# Reading an antibody interface with Mflv_3569, substitution by substitution

The target was the UPF0235 protein Mflv_3569 from Mycolicibacterium gilvum: MAELISVRVKPGSRKGPLVEAGEDGALTLYVQERAVDGKANEAVTKLLAEHLGVPRSRIELVSGATSRHKRFRIG

The starting binder was an antibody Fv: VH: QVQLQQWGAGLLKPSETLSLTCAVYGGSLSGVYWSWIRQPPGKGLEWIGEIDHNGSPHYNPSLKSRVTMSVDTSKNQFSLKVSSVTAADTAVYFCARSYVGNTAGHVWGKGTTVTVSS VL: QSVLTQPPSASGTPGQRVSISCSGSSSNIGGYSVWWYQQLPGTAPKLLIFFNRIRPSGVPDRFSGSKSGTSASLAISGLRSEDEADYYCAAWDSIRGAVVFGTGTKVTVL

Numbering runs sequentially along each chain, not by an antibody scheme, and binder residues are labelled heavy or light. The site took in the target's N-terminus and first strand (M1 to R8), a turn with its flanking residues (A21 to L27), and the end of a helix (E50 to L52).

In the starting model, CDR-H3 lay along that strand, with heavy Y99 and G101 pairing backbone to backbone with target S6 and L4. Heavy R97 formed a salt bridge with target D24 in the turn. CDR-L1 covered target M1 and E3, while CDR-L2 reached both the turn and the helix. Every structure and every effect on binding described here came from computation, not experiment.

Each variant was built on and compared with the template, meaning the best design up to that point.

## 1. Heavy Y33M

The heavy Y33M variant was predicted to bind the target about as well as the template. The tyrosine, in CDR-H1, had hydrogen bonded to target R71, which methionine only grazed. Heavy Q1 also lost its bond to target E23, while heavy N102 and light R53 found new ones to the target backbone. Either the bond to R71 was worth little or these shifts made up for it. The tyrosine stayed.

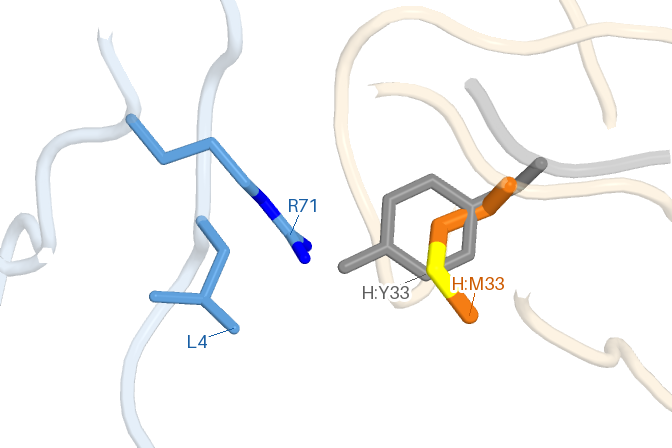
Heavy Y33M, with the old side chain in gray, the new one in orange, and target L4 and R71 in blue. The close-ups each come from a single predicted structure, whose polar contacts are dashed; the text counts only contacts that most of the models share.

## 2. Light Y32N + R53I

Taken as a pair, light Y32N + R53I appeared to disfavor modelled binding. In the template, light Y32 of CDR-L1 rested against target M1 and E3, and light R53 of CDR-L2 hydrogen bonded to the backbone of target H51. The variant could not be placed reliably on the target, so there were no new contacts to read. Losing either the aromatic surface or the hydrogen bond donor could have been responsible, and neither substitution was kept.

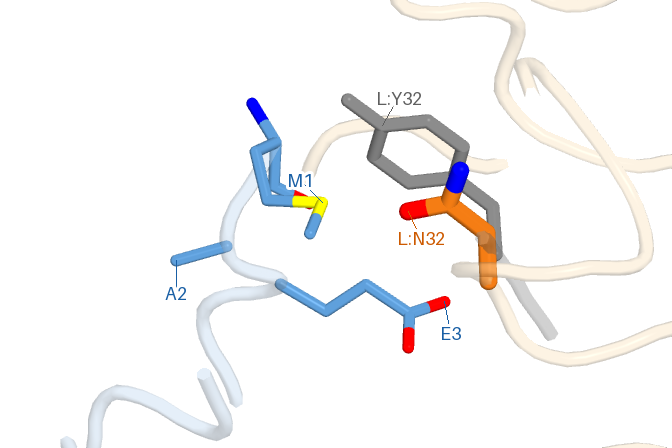
Light Y32N beside target M1, A2 and E3.

## 3. Heavy H106Y + light Y32M

Under heavy H106Y + light Y32M, predicted binding was worse. The new CDR-H3 tyrosine lay against target D24 and G25 just as the histidine had, whereas light M32 kept target E3 but let go of M1. Heavy Y99 also lost its hydrogen bond and packing with target D24. A poorer fit at either the N-terminus or the turn may have outweighed the packing gained elsewhere. The template stood.

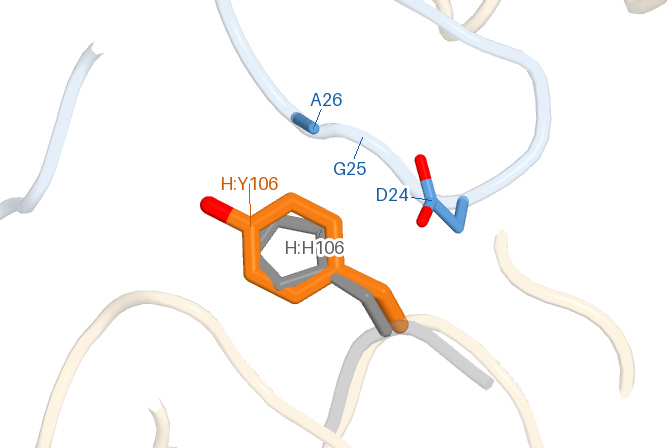
Heavy H106Y with target D24, G25 and A26.

## 4. Heavy V100T

Heavy V100T amounted to a neutral change in computed binding. The valine sat between the two strand-pairing residues of CDR-H3 and leaned on target I5, while threonine only brushed target L4 and I5. Both side chains are beta-branched and similar in size, so threonine probably held the backbone in the same extended shape despite its more polar surface. Valine was retained.

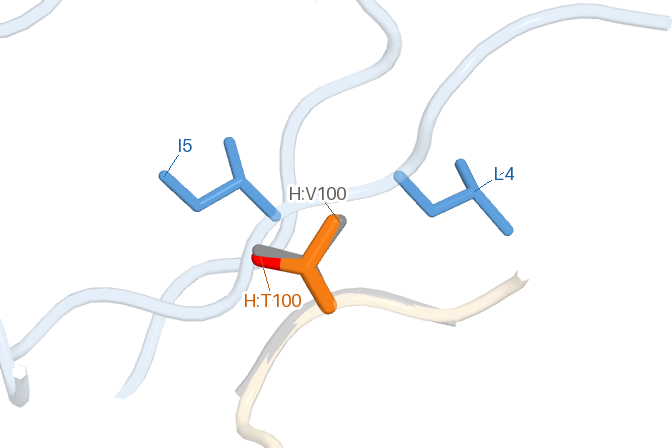
Heavy V100T next to target L4 and I5.

## 5. Light G31V + R55L

Light G31V + R55L made the Fv a looser predicted binder than the template. Light G31 in CDR-L1 had no lasting contact, and the valine gained a hydrogen bond through its backbone to target R58. In CDR-L2, leucine skimmed target A21 much as arginine had, but nearby light S57 lost its backbone pairing with that residue. That loss may have mattered, although it could not be assigned to either substitution, and both were dropped.

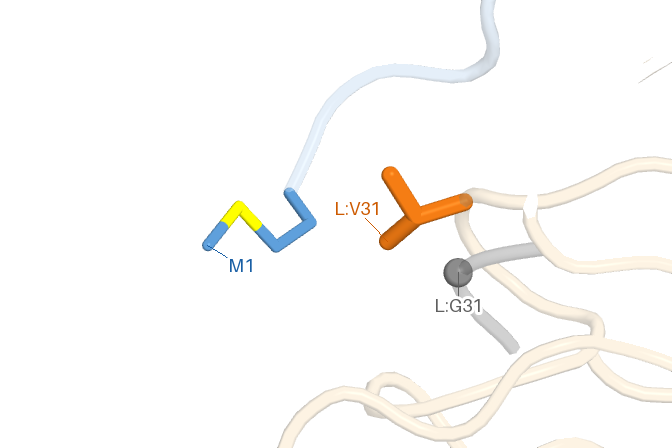
Light G31V shown with target M1.

## 6. Heavy Y99H

What heavy Y99H probably did was reduce predicted binding. Histidine preserved the backbone pairing with target S6, a hydrogen bond to D24 and the contact with A26, but no longer packed against D24. Contacts elsewhere shifted both ways, including a new bond from heavy S30 to target H69. The smaller, more polar ring may have covered the turn less well. The template did not change.

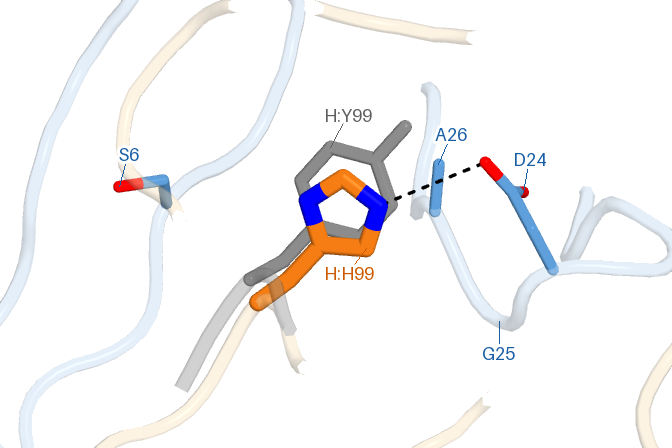
Heavy Y99H among target S6, D24, G25 and A26.

## 7. Heavy Y99H + G101T

The heavy Y99H + G101T variant was predicted to bind the target better. Heavy H99 held on to target S6 and A26 but had neither of the tyrosine's contacts with D24. Heavy T101 kept the glycine's backbone pairing with target L4, and added both packing against that leucine and a side-chain hydrogen bond to its backbone.

Since heavy Y99H alone had probably hurt, the gain most plausibly came from the threonine. A beta-branched residue suits an extended strand, whereas glycine is flexible and has no side chain to bury. Both substitutions entered the template.

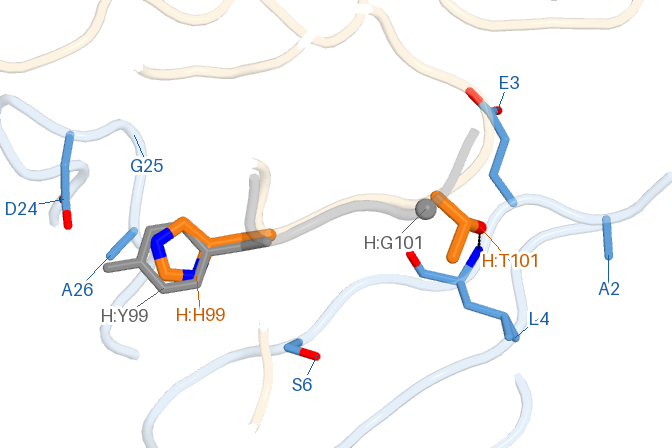
Heavy Y99H + G101T with target A2 to L4, S6, and D24 to A26.

## 8. Heavy H106N

Taken on its own, heavy H106N appeared to disfavor binding in the model. The histidine ring had lain against target D24 and G25, and asparagine exchanged that packing for a hydrogen bond to the D24 backbone. A glycine-containing turn exposes flat peptide surface that a ring can cover, and a bond made in competition with water was presumably poor compensation. Histidine stayed.

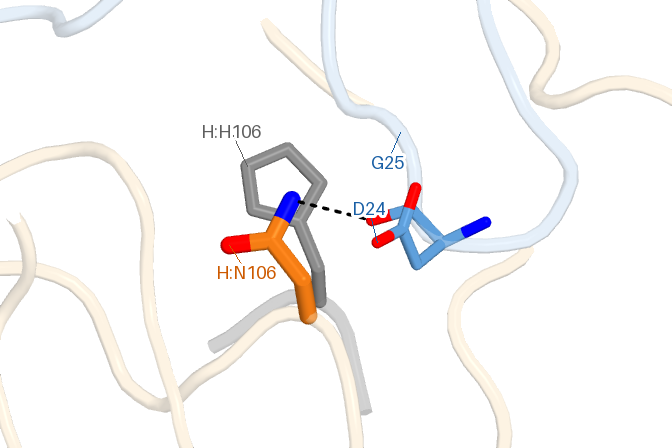
Heavy H106N beside target D24 and G25.

## 9. Heavy T101E

With heavy T101E, computed binding to the target was worse. Glutamate kept the backbone pairing and packing with target L4 but lost the threonine's side-chain hydrogen bond. Renewed contacts between heavy H99 and target D24 did not rescue it. Glutamate is a poorer strand former and brought a negative charge near target E3, either of which could have contributed. Threonine remained.

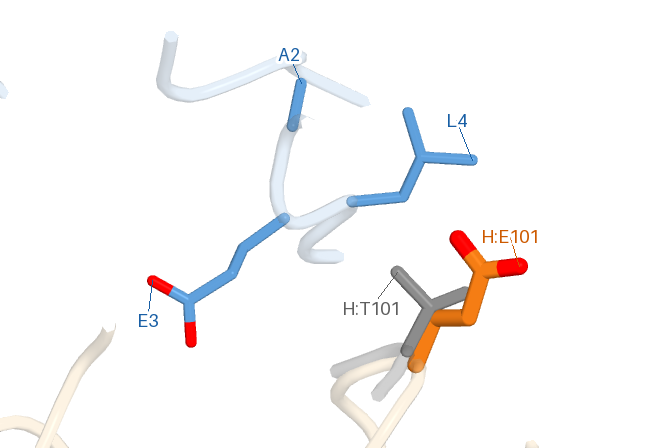
Heavy T101E alongside target A2, E3 and L4.

## 10. Heavy V100L + T101Y

Heavy V100L + T101Y was, in short, a large predicted setback. Leucine still reached target I5, but the tyrosine lay against target M1 and gave up all of the threonine's contacts with L4. Heavy H99 and G31 lost their hydrogen bonds to target S6, and heavy Y33 its bond to target R71.

The strand pairing had thus come apart at both ends. Putting bulkier residues in place of two beta-branched ones probably pushed CDR-H3 off the strand, though their separate roles were unresolved. Neither was carried forward.

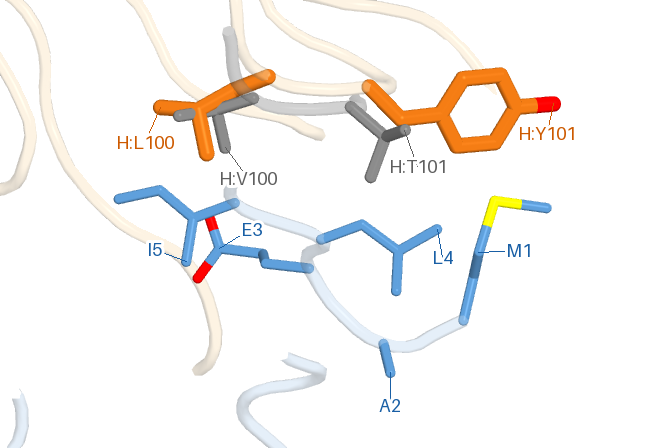
Heavy V100L + T101Y with target M1 through I5.

## 11. Heavy H99F

Relative to the template, heavy H99F made the Fv a tighter predicted binder. Phenylalanine kept the backbone pairing with target S6 and spread across D24, G25 and A26, where histidine had covered only A26. No other contacts changed. Since this side chain has no polar group, the position seemed to reward coverage of the turn, which also fitted histidine's probable deficit against tyrosine. Heavy F99 joined the template.

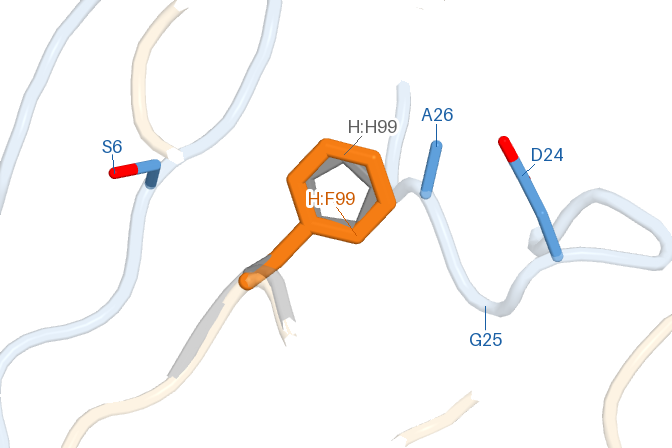
Heavy H99F with target S6 and the turn residues D24 to A26.

## 12. Heavy N102P

In essence, heavy N102P boosted predicted binding. The asparagine, just past the paired stretch of CDR-H3, had hydrogen bonded to the backbone of target A2. Proline instead nestled against target M1 and E3, and heavy T101 lost its side-chain bond to target L4 while keeping its backbone pairing. The nonpolar contact, perhaps helped by a stiffer loop, apparently outweighed the lost bonds. Proline was carried forward.

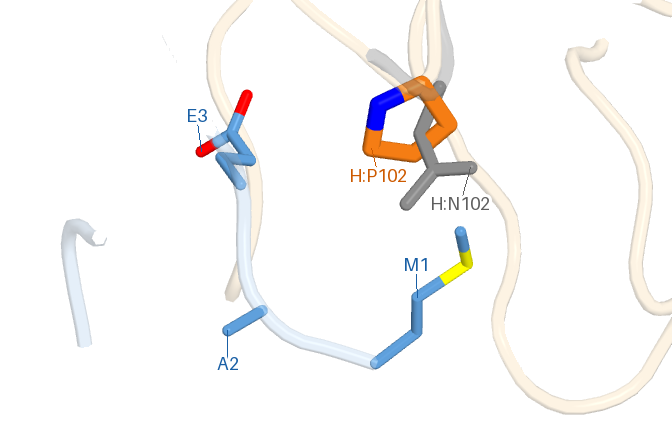
Heavy N102P near target M1, A2 and E3.

## 13. Light I54S

The light I54S variant was predicted to bind less well. The isoleucine, in CDR-L2, had rested on target H51, and serine kept contact while adding a hydrogen bond to it. Contacts around the turn rearranged, heavy F99 slipped off target G25, and heavy G31 lost its bond to target S6. Serine probably buried less of the helix surface than the larger hydrophobic residue, which was retained.

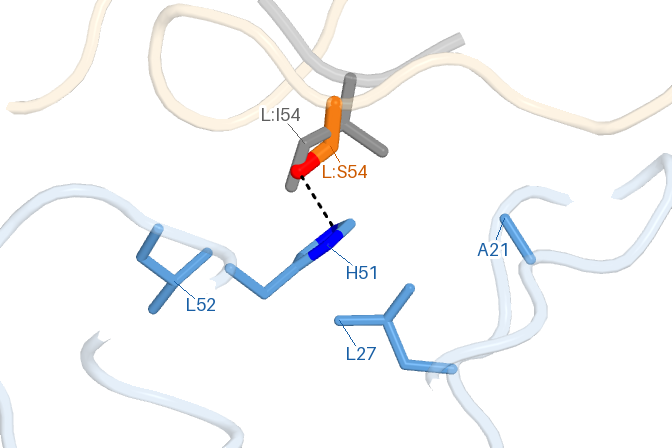
Light I54S amid target A21, L27, H51 and L52.

## 14. Light F50E + R53Q

Taken together, light F50E + R53Q appeared neutral for modelled binding. Light F50, a framework residue bordering CDR-L2, had covered target G25 and L27, and glutamate made no persistent contact. Light R53 had bonded to the backbone of target E50 and H51, while glutamine reached that of L52. New hydrogen bonds from heavy Q1 and S28 may have offset the lost packing, but the contacts did not clearly explain the tolerance. The template was kept.

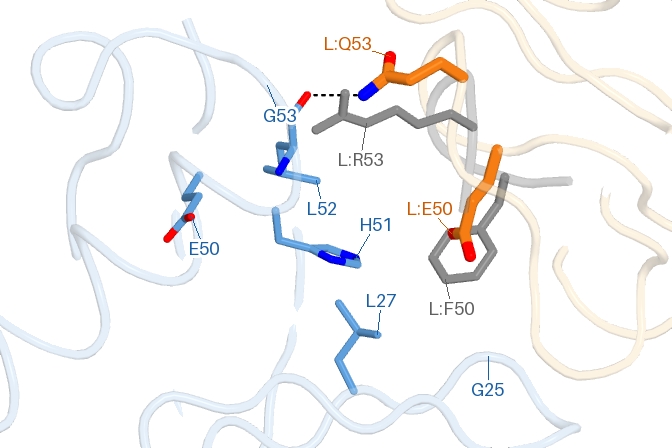
Light F50E + R53Q with target G25, L27, and E50 to G53.

## 15. Light R53L

Under light R53L, expected binding was weaker. Leucine could not reproduce the arginine's hydrogen bonds to the backbone of target E50 and H51, and made only glancing contact with H51. Heavy V2 also came away from target D24, and light Y32 from target M1. Free carbonyls at the end of a helix favor a donor, which could explain why leucine was costly while the glutamine-containing pair was tolerated. Arginine stayed.

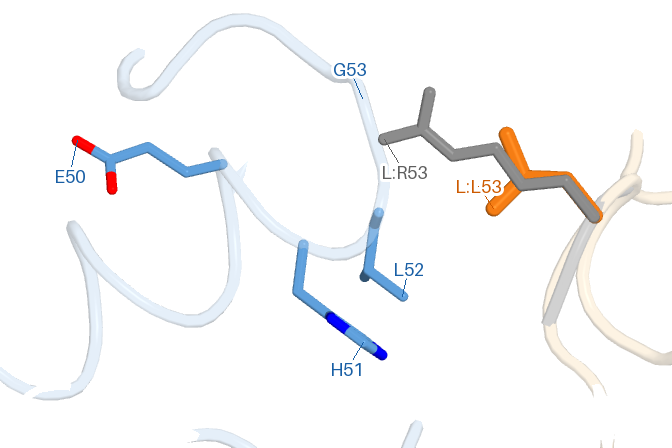
Light R53L beside target E50, H51, L52 and G53.

## The best design and what the target favors

The best design was variant 12: VH: QVQLQQWGAGLLKPSETLSLTCAVYGGSLSGVYWSWIRQPPGKGLEWIGEIDHNGSPHYNPSLKSRVTMSVDTSKNQFSLKVSSVTAADTAVYFCARSFVTPTAGHVWGKGTTVTVSS VL: QSVLTQPPSASGTPGQRVSISCSGSSSNIGGYSVWWYQQLPGTAPKLLIFFNRIRPSGVPDRFSGSKSGTSASLAISGLRSEDEADYYCAAWDSIRGAVVFGTGTKVTVL

It differed from the start by heavy Y99F + G101T + N102P, all in CDR-H3. Its predicted binding was far better, and its interface was modelled with confidence.

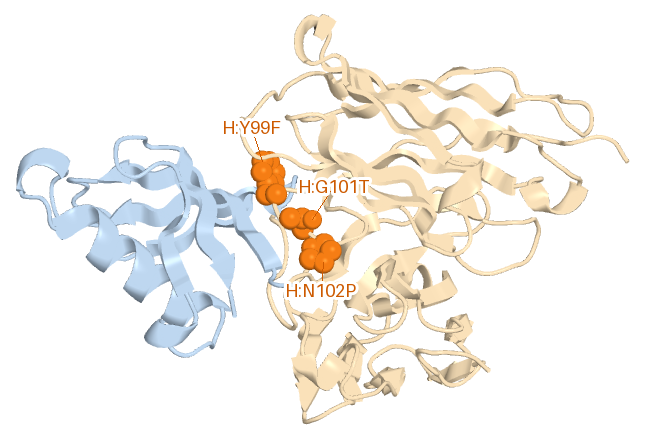
The whole final complex, with the target in pale blue, the binder in pale orange, and side chains that differ from the start as orange spheres.

The predictions favor a binder whose CDR-H3 pairs with the target backbone at L4 and S6. Along that stretch they favor phenylalanine at heavy 99 to cover target D24 to A26, a compact beta-branched residue at heavy 100, threonine at heavy 101, and proline at heavy 102 against target M1 and E3. Around it, they prefer histidine at heavy 106 over the turn, a hydrogen bond donor at light 53 for the helix end, and a hydrophobic residue at light 54 against target H51. Light Y32 seems worth keeping, although it was never changed alone. Heavy 33 looks more forgiving, as does light 50 when changed together with light 53.

The predictions argue most strongly against adding bulk at heavy 100 and 101 together. They also disfavor glutamate at heavy 101, leucine at light 53, and trading a well-packed side chain at heavy 106 or light 54 for a smaller polar one, even when it brings a new hydrogen bond.